Designing a nanobody against a polyketide cyclase

The starting design is a 113-residue nanobody that rests its CDR3 loop against strand and loop residues of the target, a polyketide cyclase, while its framework covers a short hydrophobic stretch. All structures and outcomes here are computed predictions, not measurements.

Target sequence: MESVSVTRTFDADPETVRDAMADVQPFMAAAGFDETRVDGDDLTIVNGFGLAAIELSLTIVDRDDVELAYEQDEGIFEEMWTTYEVAAEDGGTRVTATTEFQLDVAVVGAVLDATVIKRQRRRELTKQFDWLESNLT

Starting nanobody: QVQLQESGGGLVQAGGSLRLSCAASGNISSLALVGWYRQAPGKEREFVAAIADSGRTNYADSVKGRFTISRDNAKNTVYLQMNSLKPEDTAVYYCASLQYRYWGQGTQVTVSS

Backbone model:
Amino acid sequence: MESVSVTRTFDADPETVRDAMADVQPFMAAAGFDETRVDGDDLTIVNGFGLAAIELSLTIVDRDDVELAYEQDEGIFEEMWTTYEVAAEDGGTRVTATTEFQLDVAVVGAVLDATVIKRQRRRELTKQFDWLESNLT
Amino acid sequence: QVQLQESGGGLVQAGGSLRLSCAASGNISSLALVGWYRQAPGKEREFVAAIADSGRTNYADSVKGRFTISRDNAKNTVYLQMNSLKPEDTAVYYCASLQYRYWGQGTQVTVSS
């Protein structure tokens, strides 16, 4: 199981941060995917992985103590989930975004590199946080 | 949903050629990334070649220059042309849709010395 985590403190109260994140379509699109579609709890992204742009079918799920969570239904990972935890912190709000994923290395190891995926995922999460900062005012 | 069916396996002399086919049913977008894999008796399944919808390809070092992967979107088919076959190429060959991690049933290739 591979893991990527990004944390940032925002100069806004937690409720303001949660409200901005509740606009799921633009928040998800801010990651810079080739395509992003939201239909209720169904979330579809098209994302580049080396050779090709690959479609992932995701579901937004309820998880205790997190503001937003989604997991892969169908896609190239054996498992993948992401959570965004929002917590009050002196002078603002701390948001921690965590993605965990598992590759079937025997199947995809020749065309996908976990280190490259982690680097790309970190950039995607950072872009979402940049968008969030821009939309708190 | 995509279903994959391999064909074209068989018995061939060393130095010979075979062409494997992987026919897909369903939406053509499910073929964004298709791979060929093989498994010899008592060995782990190993990667052979992959092709993306862009036409970009990737090959295992052991088959570069001998095998060619290609696609025909009008027929919803991916091919593996295998030339200069060696006894160590003997295996069950599988095609897979990597986008959804679906596998075919496999086709036997046997290369006699």
């Amino acid at each position: 199981m591979e893991s990527v985590s990004v944390t940032r403190t925002f100069d806004a109260d937690p409720e303001t941060v949660r409200d901005a994140m509740a606009d799921v379509q633009p928040f998800m699109a801010a990651a810079g995917f080739d395509e992003t579609r939201v239909d209720g709890d169904d979330l579809t992204i098209v994302n580049g992985f080396g050779l090709a742009a690959i479609e992932l079918s995701l579901t937004i799920v309820d998880r205790d103590d997190v503001e937003l969570a989604y997991e892969q239904d169908e896609g190239i990972f054996e498992e993948m989930w992401t959570t965004y935890e929002v917590a009050a912190e002196d002078g603002g709000t701390r948001v921690t975004a965590t993605t965990e994923f598992q590759l079937d290395v025997a199947v995809v190891g020749a065309v996908l590199d976990a280190t490259v995926i982690k680097r790309q995922r970190r950039r995607e999460l950072t872009k979402q946080f940049d968008w969030l900062e821009s939309n708190l005012t | 949903q995509v279903q994959l069916q391999e064909s074209g396996g068989g018995l061939v002399q060393a130095g010979g050629s075979l062409r494997l086919s992987c026919a897909a049913s369903g939406n053509i977008s499910s073929l964004a990334l298709v791979g060929w894999y093989r498994q010899a008796p008592g060995k782990e399944r190993e990667f052979v070649a992959a092709i993306a919808d862009s036409g970009r390809t990737n090959y295992a070092d052991s088959v570069k220059g001998r095998f060619t992967i290609s696609r025909d979107n009008a027929k919803n088919t991916v091919y593996l042309q295998m030339n200069s076959l060696k006894p160590e190429d003997t295996a069950v060959y599988y095609c897979a849709s990597l986008q959804y991690r679906y596998w075919g049933q496999g086709t036997q290739v046997t290369v006699s010395s």

Numbering is sequential along each chain rather than by an antibody scheme. In CDR3, binder Q99 through Y102 meet target I54, E55, E74 and I76 through E78. Binder L33, A52 and R56 gather around target L51, while Y37, F47, N58 and W103 cover target V107, A110 and V111. Each variant is built on and compared with the incumbent, the best design so far. Residues are the binder's unless assigned to the target.

1. If we introduce L33F+Y100W, should we expect the binder to improve? L33 in CDR1 rests on target L51 and I54, and Y100 in CDR3 on target E74. No, expect a steep decline. The variant has no reliable pose. Both side chains grow, so crowding is plausible, but either could be responsible.

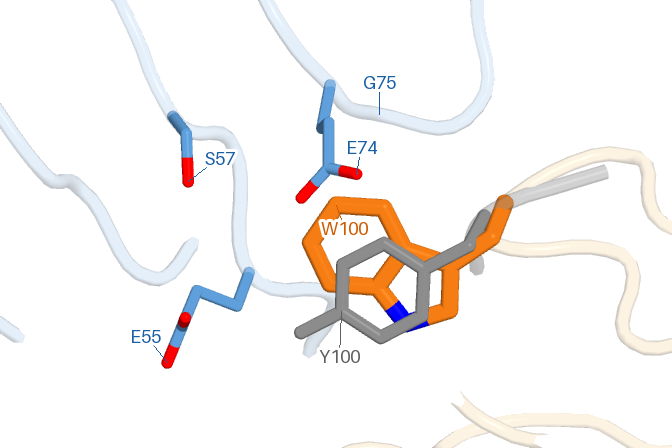
Y100W laid onto the incumbent's pose near target E55 and E74, with the old side chain gray, the new one orange and target residues blue. These views use one predicted model apiece and draw its polar contacts as dashes; the text goes by what most predictions agree on, which may be fewer bonds.

2. Is V34M+Y100R an upgrade? V34 in CDR1 has no lasting target contact, and Y100 leans on target E74. No, a predicted downgrade. The binder's placement becomes uncertain, leaving no contacts to show which replacement matters.

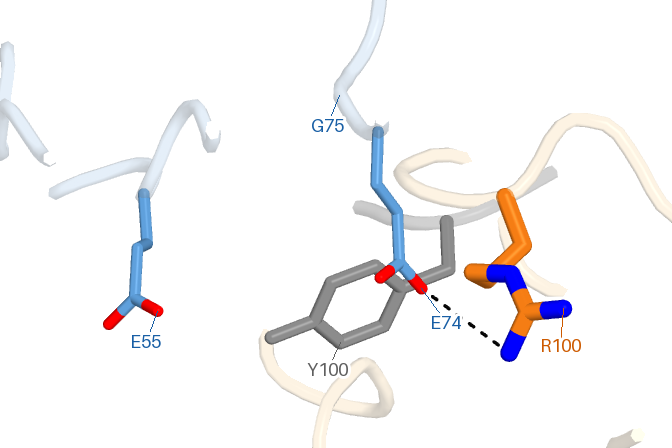
Y100R near target E55, E74 and G75.

3. How does predicted affinity respond to Q99H+R101Q? In CDR3, Q99 touches target I54 and E55 and shares a backbone hydrogen bond with target I76. R101 lies along target I76 through E78, bonding to the F77 backbone. Predicted affinity falls sharply. No dependable pose emerges, perhaps because two central contacts are disturbed together.

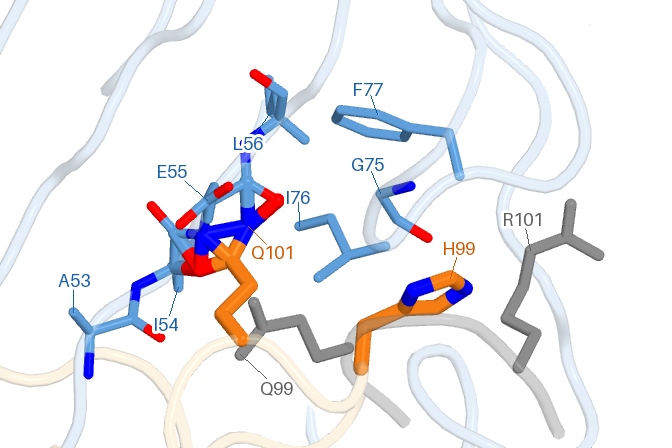
Q99H+R101Q near target I54, E55, I76 and F77.

4. Should we expect improvement from A52L+Q99L? A52 in CDR2 touches target L51, and Q99 sits against target I54, E55 and I76. No, expect a large decline. The complex cannot be placed with confidence. Leucine suits hydrophobic neighbors in principle, but its branched shape may fit poorly at either site.

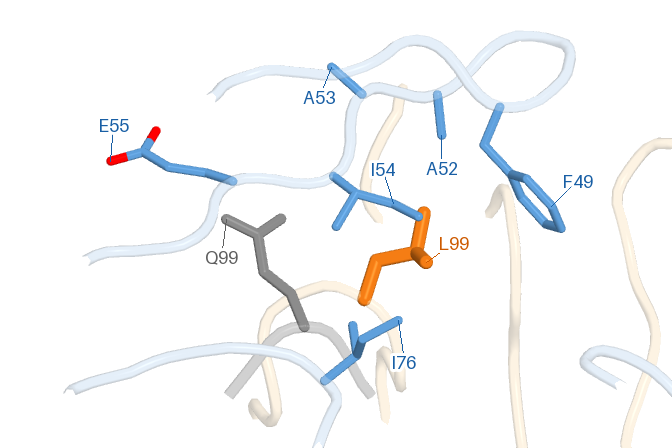
Q99L near target I54, E55 and I76.

5. Is Q99A an upgrade? It shortens the side chain lying against target I54 and E55. No, a severe predicted downgrade. With no trustworthy pose after this single replacement, the starting design seems to depend on the glutamine, at least with its present set of contacts.

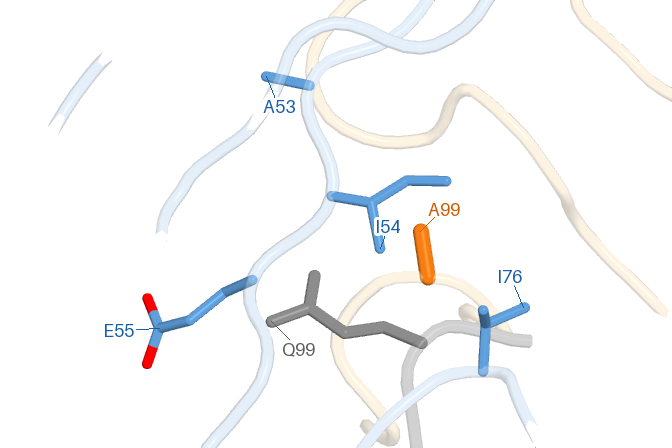
Q99A near target I54, E55 and I76.

6. What does Q99S+Y100R do to predicted affinity? These neighbors currently cover target I54, E55, E74 and I76. Predicted affinity drops steeply. Arginine might complement the glutamates, but the pose is too uncertain to show any pairing or explain the loss.

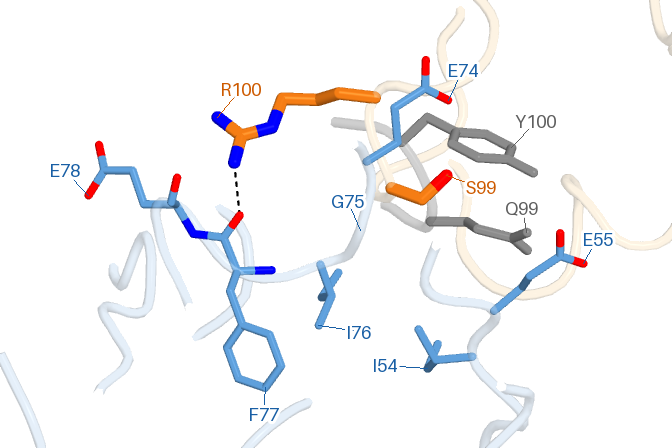
Q99S+Y100R near target I54, E55, E74 and I76.

7. If we introduce Y102N, should the binder improve? Y102 in CDR3 hydrogen-bonds to target E74. No, expect no meaningful change. Asparagine makes no persistent contact, suggesting that this bond is dispensable. The starting design remains the incumbent.

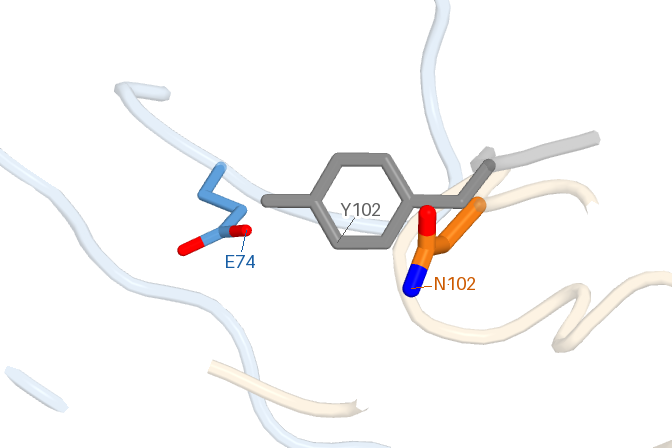
Y102N near target E74.

8. Is N58R an upgrade? N58 in CDR2 hydrogen-bonds to the backbone of target A110. Yes, a predicted upgrade. Arginine keeps that bond, and its longer reach may suit this target loop, though the contacts show no clear cause. N58R is carried forward.

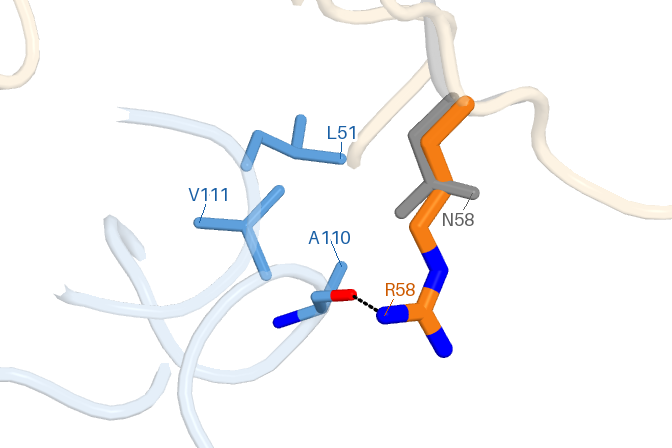
N58R near target L51, A110 and V111.

9. How does S29E affect predicted affinity? S29 in CDR1 has no regular partner on the target. Predicted affinity holds steady. Glutamate finds no partner either. Elsewhere, R101 trades a bond to the target G75 backbone for contact with target E78 and a salt bridge to target D104, without evident benefit. The incumbent stays.

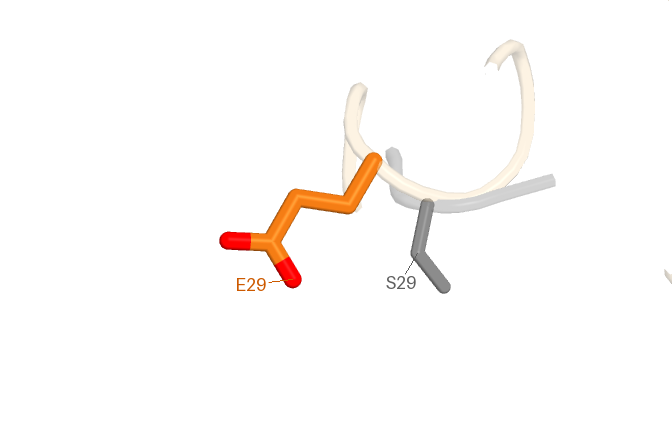
S29E, with no target residue close enough to draw.

10. Would we expect L98I+R101N to improve the binder? L98 in CDR3 grazes target I76, V107 and V111, while R101 touches target I76 and bonds to the target G75 and F77 backbones. No, expect a decline. Both new side chains only brush the target, and Q99 loses its bond to target I76. Shortening residue 101 may loosen the loop, though the two effects are not separated.

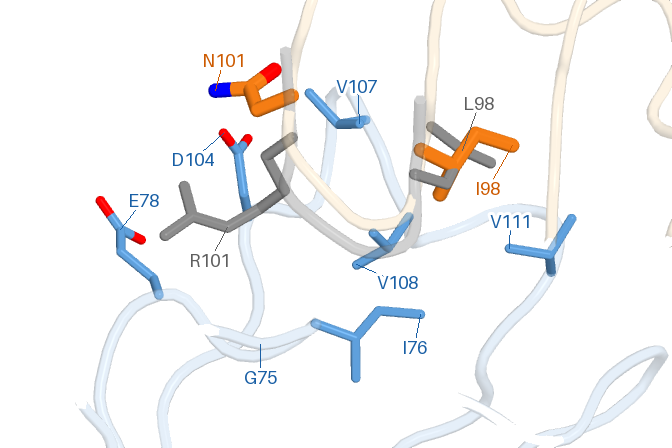
L98I+R101N near target I76, D104, V107 and V108.

11. Is Q99A+Y100R an upgrade? Q99 contacts target I54, E55 and I76, while Y100 now hydrogen-bonds to target E55 and rests on target E74. Yes, a predicted upgrade, and both are carried forward. Alanine retains the target I54 contact and I76 backbone bond, while arginine forms salt bridges with both glutamates. Charge pairing plausibly helps, with alanine leaving room for it. Each replacement appeared in unsuccessful variants before N58R was present, so the benefit seems to depend on their pairing, that background, or both.

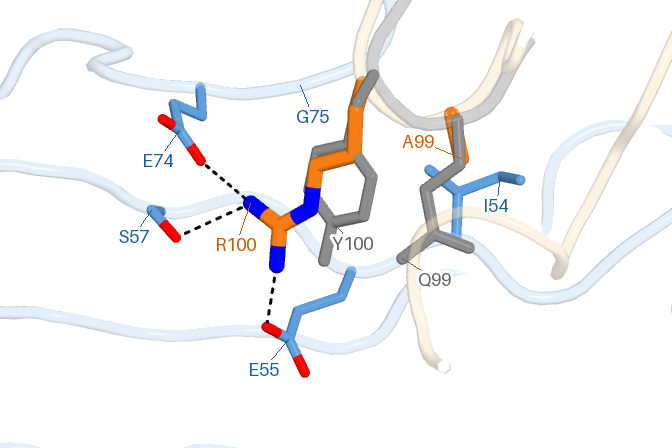
Q99A+Y100R near target I54, E55 and E74.

12. What happens to predicted affinity with I28P+L98I? I28 in CDR1 makes no sustained contact, and L98 skims target I76, V107, V108 and V111. Predicted affinity rises, making this the incumbent. Isoleucine settles against V107 and V108 in the target's helix. Proline makes no stable contact, but its neighbor S29 gains a hydrogen bond to target E55. Closer hydrophobic packing, a stiffer CDR1, or both could account for the gain.

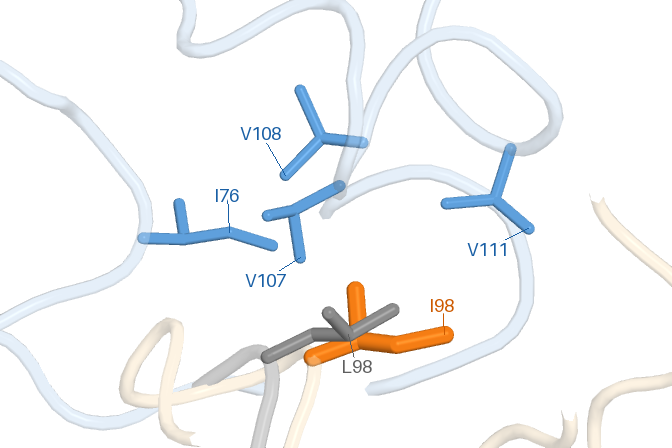
L98I near target I76, V107, V108 and V111.

13. If we introduce T57Y, should we expect improvement? T57 in CDR2 only grazes target L51. No, expect little change. Tyrosine does no more, suggesting a peripheral position. R100 loses its salt bridge to target E74 at no apparent cost, and the incumbent stays.

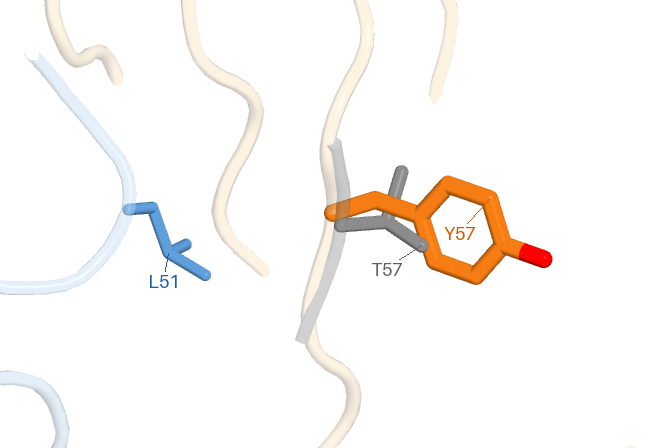
T57Y near target L51.

14. Is R101L an upgrade? R101 bonds to the target G75 and F77 backbones and lies against target I76, F77, E78 and V107. No, more of a predicted sidegrade, so arginine stays. Leucine gives up the bonds but contacts target I76, E78, D104 and V107, while I98 reaches target V111. Nonpolar packing can apparently stand in for arginine's hydrogen bonds.

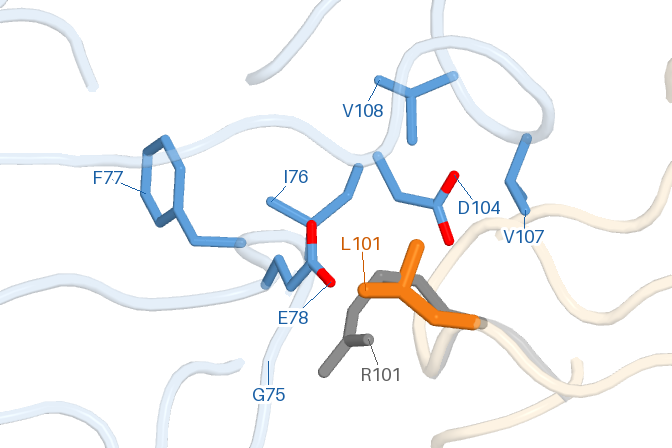
R101L near target I76, E78, D104 and V107.

15. How does predicted affinity change with T57S+R101N? T57 skims target L51, and R101 spans target G75 through E78 and V107. Predicted affinity falls sharply. Serine has no steady contact, asparagine only brushes its surroundings, and S29 loses target E55. R101N is the likelier cause, since both variants containing it decline and it supplies neither arginine's reach nor leucine's packing, but it is never tested alone.

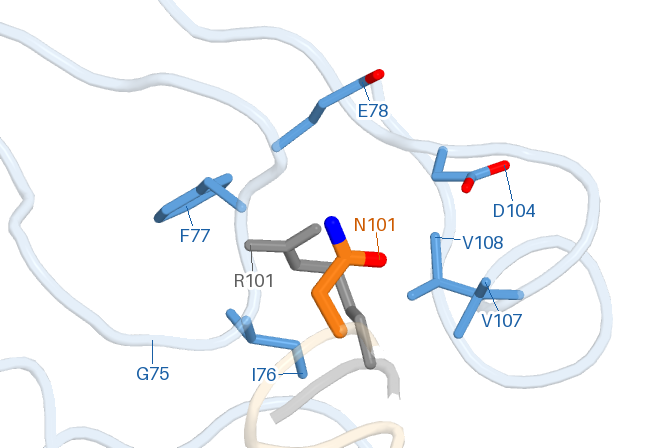
R101N near target G75, I76, F77, E78 and V107.

16. Should we expect I98L+A99S to improve the binder? I98 presses against target V107 and V108, while A99 touches target I54 and bonds to the target I76 backbone. No, expect a decline. Leucine returns to glancing contact, serine keeps target I54 but loses the backbone bond, and S29 lets go of target E55. Either replacement could be unsettling the loop.

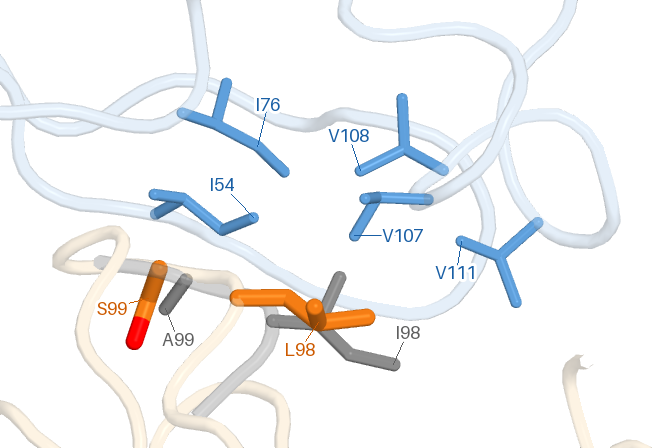
I98L+A99S near target I54, I76, V107 and V108.

17. Is L33Q an upgrade? L33 now nestles against target L51 and A52. No, a major predicted downgrade. No reliable pose remains. A polar amide probably suits this hydrophobic patch poorly, and the earlier variant containing L33F hints that shape matters too.

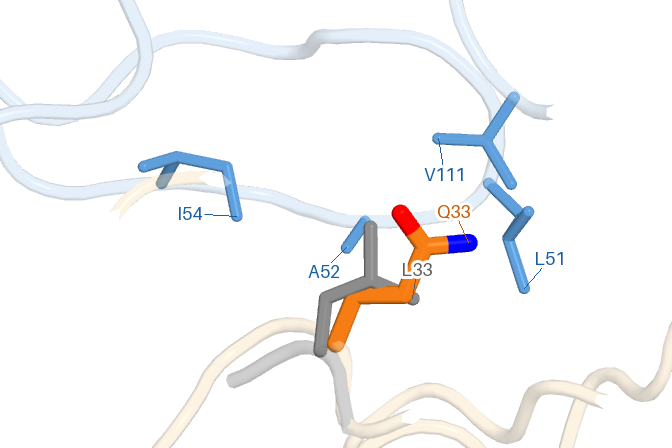
L33Q laid onto the incumbent's pose near target L51, A52 and I54.

18. What does R58V do to predicted affinity? R58 touches target L51 and V111 and bonds to the target A110 backbone. Predicted affinity falls. Valine keeps only target L51, and F47 also loses target V111. As with the original asparagine, a shorter side chain seems less able to span these two target loops.

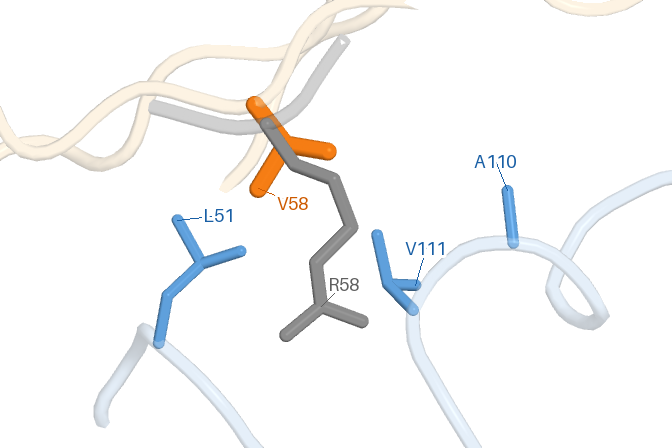
R58V near target L51, A110 and V111.

The best design overall comes from variant 12 and carries I28P+N58R+L98I+Q99A+Y100R. It is predicted to be far better than the start, with a confidently modelled interface.

Final nanobody: QVQLQESGGGLVQAGGSLRLSCAASGNPSSLALVGWYRQAPGKEREFVAAIADSGRTRYADSVKGRFTISRDNAKNTVYLQMNSLKPEDTAVYYCASIARRYWGQGTQVTVSS

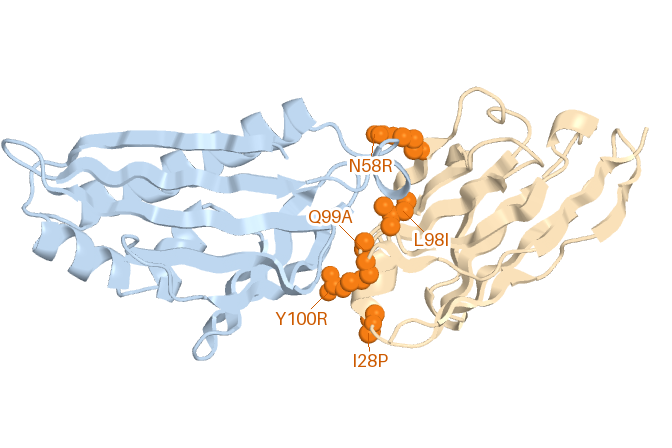
The final complex, with the target pale blue, the binder pale orange and side chains that differ from the start as orange spheres.

Against this target, the predictions favor hydrophobic packing combined with well-placed arginines. Position 33 wants leucine against target L51 and A52, and position 58 a long hydrogen-bond donor reaching the target A110 backbone. Y37, F47 and W103, which were never varied, cover target V107, A110 and V111.

In CDR3, the favored combination is isoleucine at 98 against target V107 and V108, alanine at 99 with its backbone bonded to target I76, and arginine at 100 between target E55 and E74. These gains come in pairs, I98 with P28 and A99 with R100, and only with R58 present. Position 101 accepts arginine or leucine, while the single replacements at 29, 57 and 102 make little difference.

The predictions argue against glutamine at 33, valine at 58 and shortening Q99 alone in the starting design. Less certainly, they also disfavor a bulky aromatic at 33, serine at 99 and shorter polar side chains at 101.